# Minibinder variants against a Nostoc class I SAM-dependent methyltransferase

The starting design was a 94-residue helical minibinder that laid its fourth helix against a hydrophobic surface of the target, a class I SAM-dependent methyltransferase from an unclassified Nostoc. All structures and binding effects described here were computed by structure prediction, not measured in the laboratory.

Target sequence: MGAGTGLYAGMVQAVFPNAEFTLLDLAAEMLEKAKSRFRKMGKSPRILIGDYVETDITGAYDLVISALSIHHLSDADKECLYQRIYNVLNPGGMFVNADQVLGKTPNLEKLYRQQWLNSVCAQGISNEELKAAQKRMQYDRMATLDIQLAWLEAAGFQDVDCWYKNFSFAVFGGRKASI

Starting binder: SSLESAIAKLSQALAELRENNPKSRKKAIEAIKAVRKEAKKEIKDPDSVKEFDKPLDELEKDVKNSSASGGSFLFLIKILAIYFLFVRFLNFPQ

Along helix 4, binder F73, L76 and L80 rested on target strand residues, including I65, M94, W163 and V171. Binder Y83 met target L7, Y8, M11 and L68, while binder F84 lay against target L68, A98, D99 and F169 to V171. Helix 1 ran beside the target's first helix, and the binder stretch from E42 to E51 added hydrogen bonds to target S119, Q123 and N166.

Each variant was made from the running best and compared with it. All replacements are in the binder.

## 1. E4→G + K44→S + E51→Q + F73→L

This variant was a poorer predicted binder than the starting design, which remained the running best. Binder E4 had formed a salt bridge with target R37, loop residue K44 and helix 3 residue E51 had hydrogen-bonded to target Q123 and N166, and F73 had covered target M94 and W163. The variant could not be placed reliably, so its new contacts were unknown. Losing the salt bridge or the aromatic ring could each have contributed.

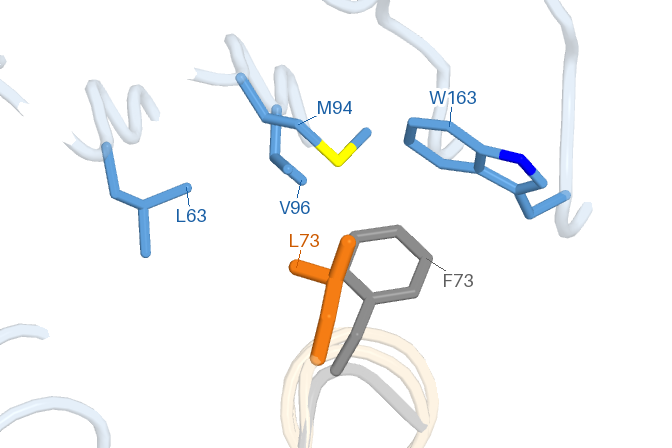
F73→L beside target L63, M94, V96 and W163, with the old side chain gray, the new one orange and target residues blue. Only one of the repeated predictions is pictured each time, with dashes for its possible hydrogen bonds; the discussion ignores those that don't recur across predictions.

## 2. F84→W + L85→F + V87→R + N91→Q

The modelled interface deteriorated, and the binder's position became uncertain. In helix 4, F84 had sat among target L68, A98 and F169, V87 had touched target L68, and L85 had only grazed target Y164 and N166. Loop residue N91 had no lasting contact. Tryptophan may have crowded the site, and arginine put a charge where a nonpolar contact had been. The starting design was kept.

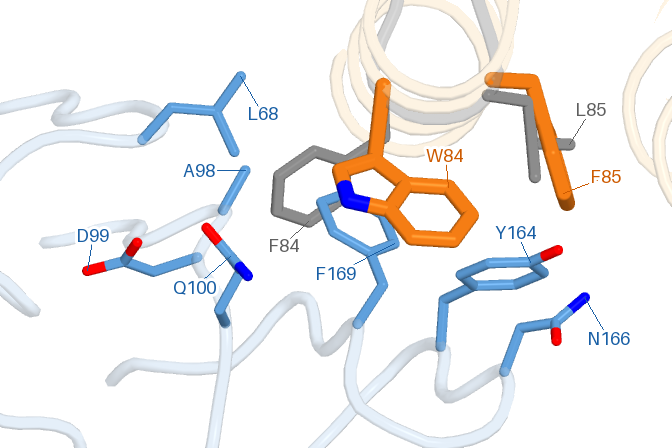
F84→W + L85→F with target L68, A98, Y164, N166 and F169.

## 3. E4→K + S48→N + F84→Q + F89→G

These replacements were predicted to diminish binding and were dropped. No dependable pose emerged, but lysine reversed the charge that had faced target R37, and glutamine brought a polar amide to the largely hydrophobic surroundings of binder position 84. Binder S48 and F89 had both contacted target S119, and glycine also tends to weaken a helix. Any of these could have mattered.

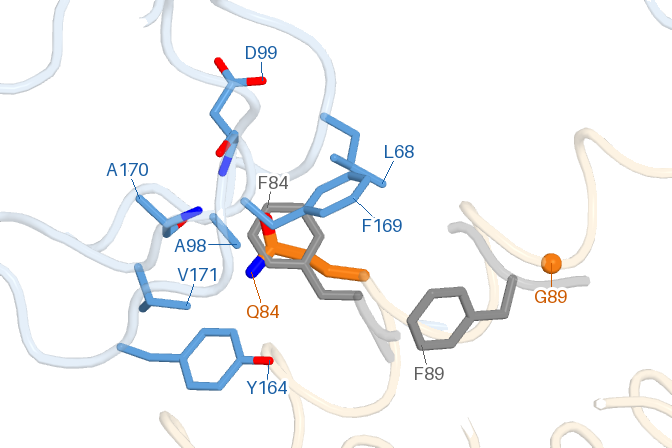
F84→Q + F89→G with target L68, A98, Y164, F169 and V171.

## 4. F73→V + L76→D + L85→R + F92→D

Predicted binding fell sharply, with no trustworthy placement, so the starting design stood. Binder L76 had nestled against target V12, F16 and I65, and F92, in the tail, against target W116, V120 and I125. Aspartate is costly to bury on such nonpolar surfaces, a likely cause. The variant also shrank binder F73 and added a charge at the peripheral position 85.

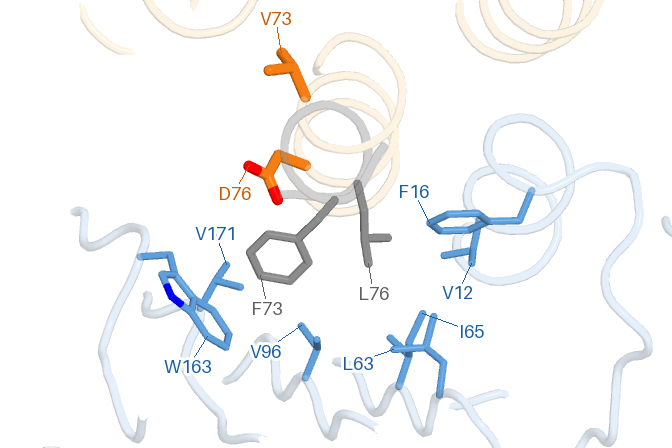
L76→D + F73→V laid onto the starting design's pose, with target V12, F16, I65 and W163.

## 5. S11→A + I79→M + Y83→F

The result was a better predicted binder and became the running best. Binder F83 kept the tyrosine's contacts with target L7, Y8, M11 and L68, and binder M79 still lay on target M11. In helix 1, alanine only brushed target M11, A14 and V15, where serine had rested on target M11. Binder K44, L76 and L80 lost packing against target Q123, V12 and I65, respectively.

The contacts did not explain the gain. Shedding two hydroxyls may have suited this nonpolar patch, though no replacement was tested alone.

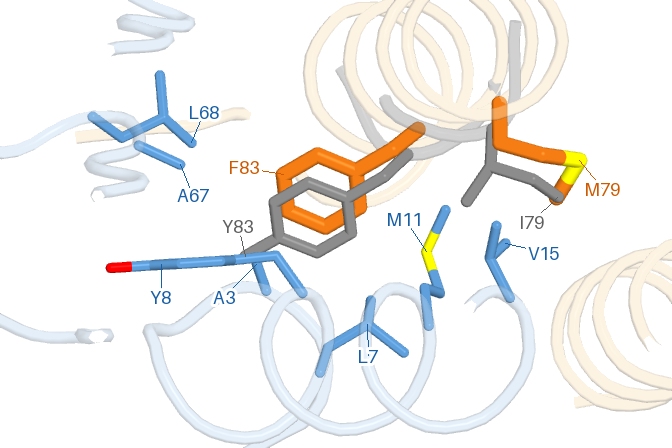
Y83→F + I79→M with target L7, Y8, M11, V15 and L68.

## 6. A15→L + S72→P + F73→W + L90→V

The modelled interface deteriorated severely, and variant 5 stayed the running best. Binder A15, in helix 1, had fitted against target A14, V15 and P17, while S72 and L90 had only skimmed target F16 and Q123. With the new pose unresolved, the causes were conjectural: proline could have distorted the start of helix 4, and larger side chains at binder positions 15 and 73 may not have fitted.

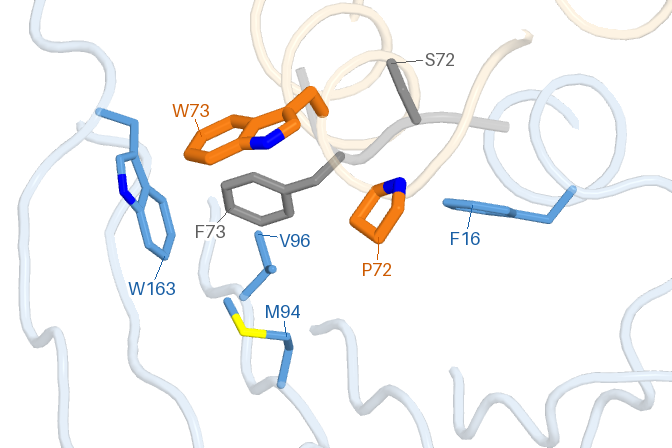
F73→W + S72→P laid onto variant 5's pose, with target F16, M94, V96 and W163.

## 7. A15→V + S72→I + F83→V + F84→Y

This was a much poorer predicted binder, without a reliable pose, and it was discarded. Valine probably could not span target L7, Y8, M11 and L68 as binder F83 had, and tyrosine added bulk and a hydroxyl near target A98. Binder positions 15 and 72, near target V15 and F16, also gained β-branched residues, which favor helices only weakly.

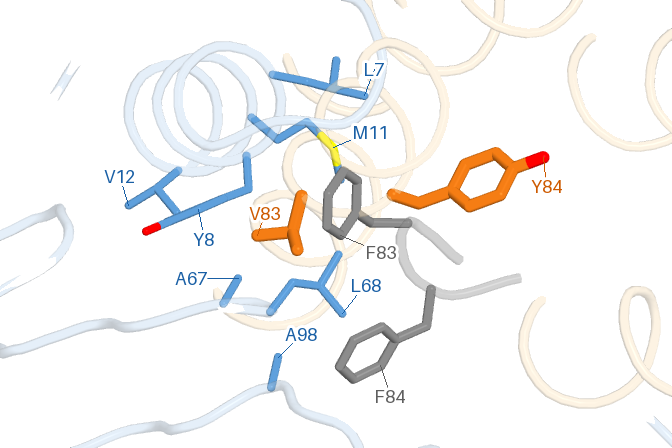
F84→Y + F83→V laid onto variant 5's pose, with target L7, Y8, M11, L68 and A98.

## 8. I43→A + D45→E + E51→R + F73→Y

The combination was predicted to diminish binding greatly, leaving variant 5 in place. In the loop before helix 3, I43 had grazed target Q123 and D45 had touched target A122. Arginine may have disrupted the hydrogen bond from binder position 51 to target N166, and tyrosine brought a hydroxyl toward the nonpolar target M94 and W163. The variant's placement was too uncertain to check either idea.

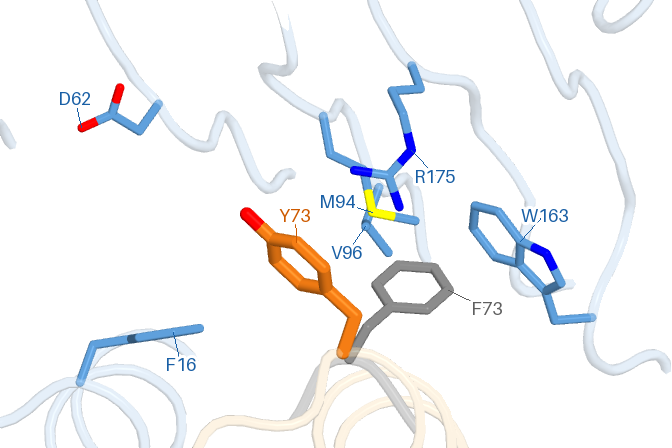
F73→Y with target F16, M94, V96 and W163.

## 9. A11→T + L76→V + L85→A

A far poorer predicted binder resulted, with no dependable pose, and it was set aside. Binder A11 and L85 had made only glancing contacts, whereas L76 had reached target F16 and I65. Valine, although hydrophobic, is shorter and may have left a gap there, but its effect was not isolated.

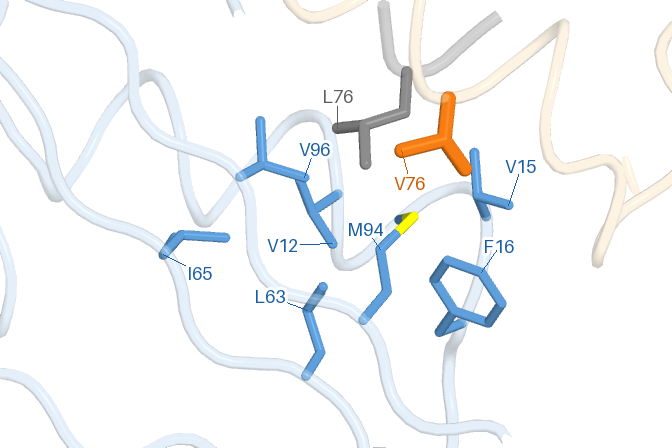
L76→V with target V12, V15, F16 and I65.

## 10. F83→I + L90→M + F92→L

The modelled interface deteriorated, so variant 5 was retained. Binder I83 kept target Y8 and M11 but lost target L7 and L68. Binder L92 held only target I125, giving up target V120 and Q123, and M90 lost the leucine's faint touch on target Q123.

Binder D45 and S48 gained hydrogen bonds to target S119, and E51 packed against target N166. However, binder E42 lost its backbone hydrogen bond to target Q123, and M79 and L80 slipped off target M11 and V171. The polar gains apparently did not make up for the reduced hydrophobic coverage.

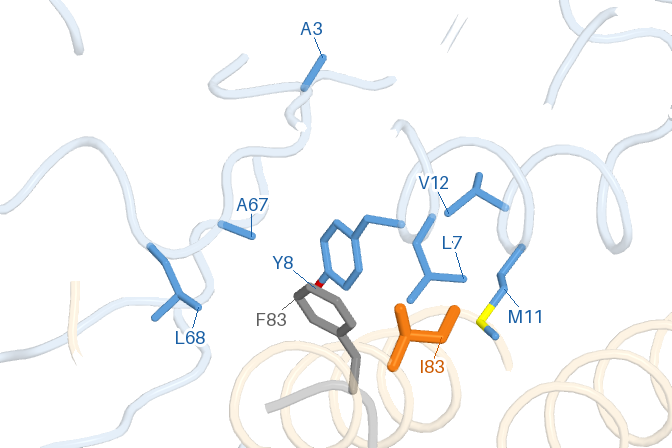
F83→I with target L7, Y8, M11 and L68.

## 11. F73→M + F86→K + V87→F

These helix 4 replacements were predicted to diminish binding substantially and were not kept. The binder could not be positioned with confidence. Methionine removed the ring beside target W163, lysine replaced a nonpolar contact with target L7, and phenylalanine may have been too large for the space beside target L68.

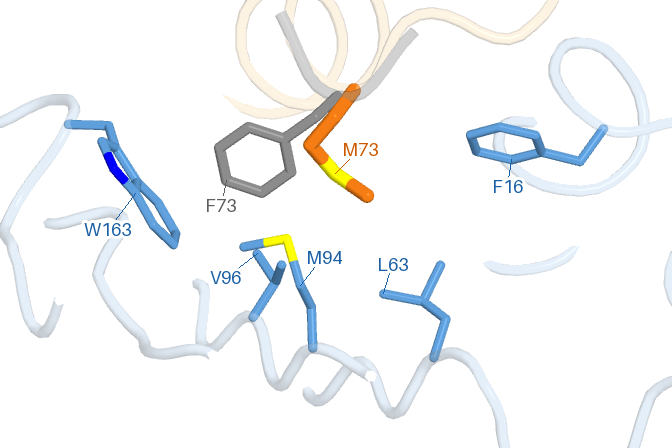
F73→M with target F16, M94, V96 and W163.

## 12. Q12→W + L76→W + F86→Y + R88→L

Predicted binding dropped steeply and the pose became unreliable, so variant 5 remained the running best. Tryptophan may have overfilled the space at target F16 and I65. Leucine could not reproduce the side-chain hydrogen bonding of binder R88, which had bonded to target S168 and lain on target F169. Binder Q12 had only brushed target A14, and F86 had contacted target L7.

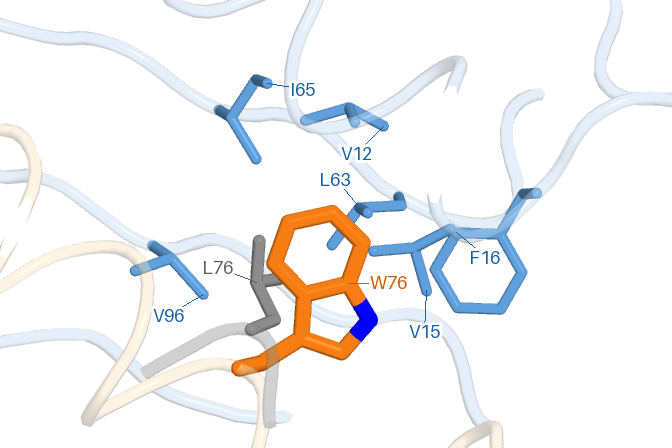
L76→W with target V12, V15, F16 and I65.

## 13. I43→Q + S72→Y + F83→V + F89→S

The modelled interface deteriorated badly, with no credible placement, and the variant was dropped. Binder I43 and S72 had been marginal contacts. The more likely losses were the rings of binder F83, on target L7, Y8, M11 and L68, and binder F89, on target S119. As in variants 7 and 10, a smaller residue at binder position 83 accompanied a decline.

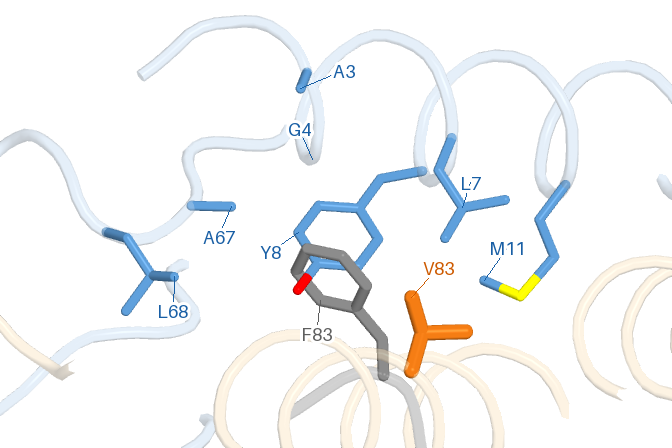
F83→V with target L7, Y8, M11 and L68.

## 14. F84→L

This replacement was predicted to boost binding greatly and gave the new running best. Leucine kept target L68, A98 and F169 while releasing target D99 and V171. Binder I77 now reached target V171, and binder K44 regained its packing on target Q123.

As the only change, it could be credited directly. A compact nonpolar side chain probably let helix 4 seat better, a reading consistent with the declines in variants carrying bulky tryptophan or tyrosine, or polar glutamine, here.

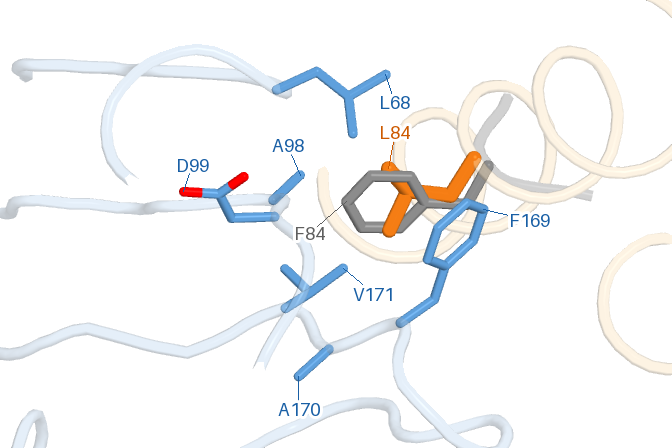
F84→L with target L68, A98, D99, F169 and V171.

## 15. A8→L + Q12→E + S72→K + P93→H

The modelled interface improved over variant 14, and all four replacements were kept. In helix 1, L8 packed against target L7, which alanine had only grazed. In helix 4, K72 settled on target V15, where serine had made slight contact. Binder E12 and H93 had no stable partners, giving up a light touch on target A14 and R37 and packing on target R136, respectively. Binder G71 also lost its backbone hydrogen bond to target V15. The added packing may have outweighed these losses, though individual contributions were not separated.

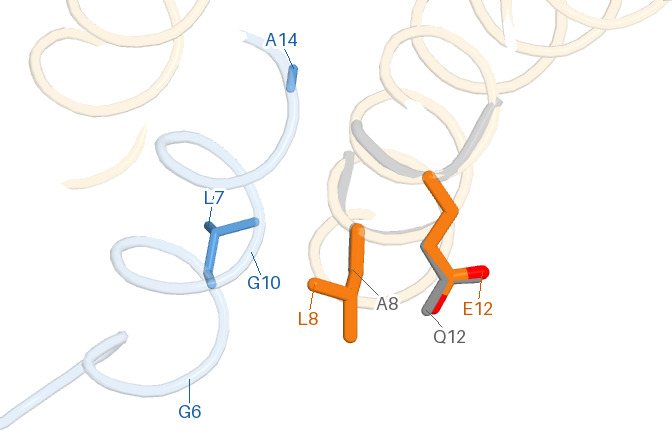
A8→L + Q12→E with target G6, L7, G10 and A14.

## The final design

Variant 15 was the overall best, a far better predicted binder than the start, with a confidently modelled interface. It carried A8→L + S11→A + Q12→E + S72→K + I79→M + Y83→F + F84→L + P93→H.

Final binder: SSLESAILKLAEALAELRENNPKSRKKAIEAIKAVRKEAKKEIKDPDSVKEFDKPLDELEKDVKNSSASGGKFLFLIKMLAIFLLFVRFLNFHQ

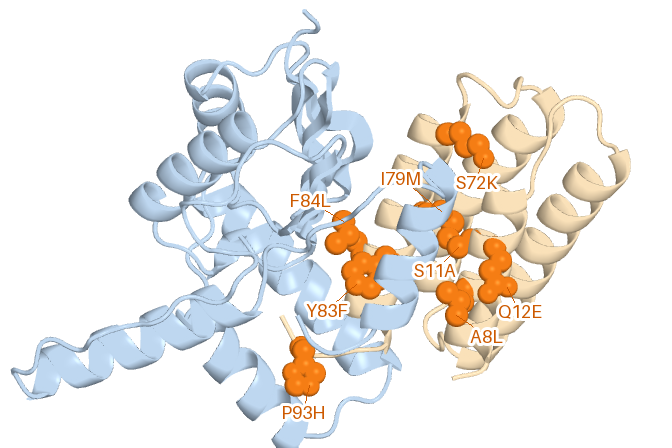
The final complex, with the target pale blue, the binder pale orange and side chains that differ from the start as orange spheres.

## What the target wants from a binder

The predictions favored a closely fitted hydrophobic face on helix 4. The firmest evidence was for leucine at binder position 84, against target L68, A98 and F169. Other preferences came from combined replacements and were less certain: phenylalanine at binder 83 for target L7, Y8, M11 and L68, phenylalanine at binder 73 for target M94 and W163, and leucine at binder 76 for target I65. Binder I77 and L80 completed this face and were never varied.

At the edges, the favored design had binder L8 on target L7, A11 and M79 on target M11, K72 on target V15, and F92 on target V120 and I125. It kept hydrogen bonds from binder E42 and K44 to target Q123, E51 to target N166, and R88 to target S168.

The predictions argued against charges on the hydrophobic face, proline or glycine within helix 4, smaller residues at binder 83, and bulky or polar ones at binder 84. Every variant that altered binder F73 or L76 fared worse, even when the new residue was hydrophobic, suggesting that shape mattered as well as hydrophobicity.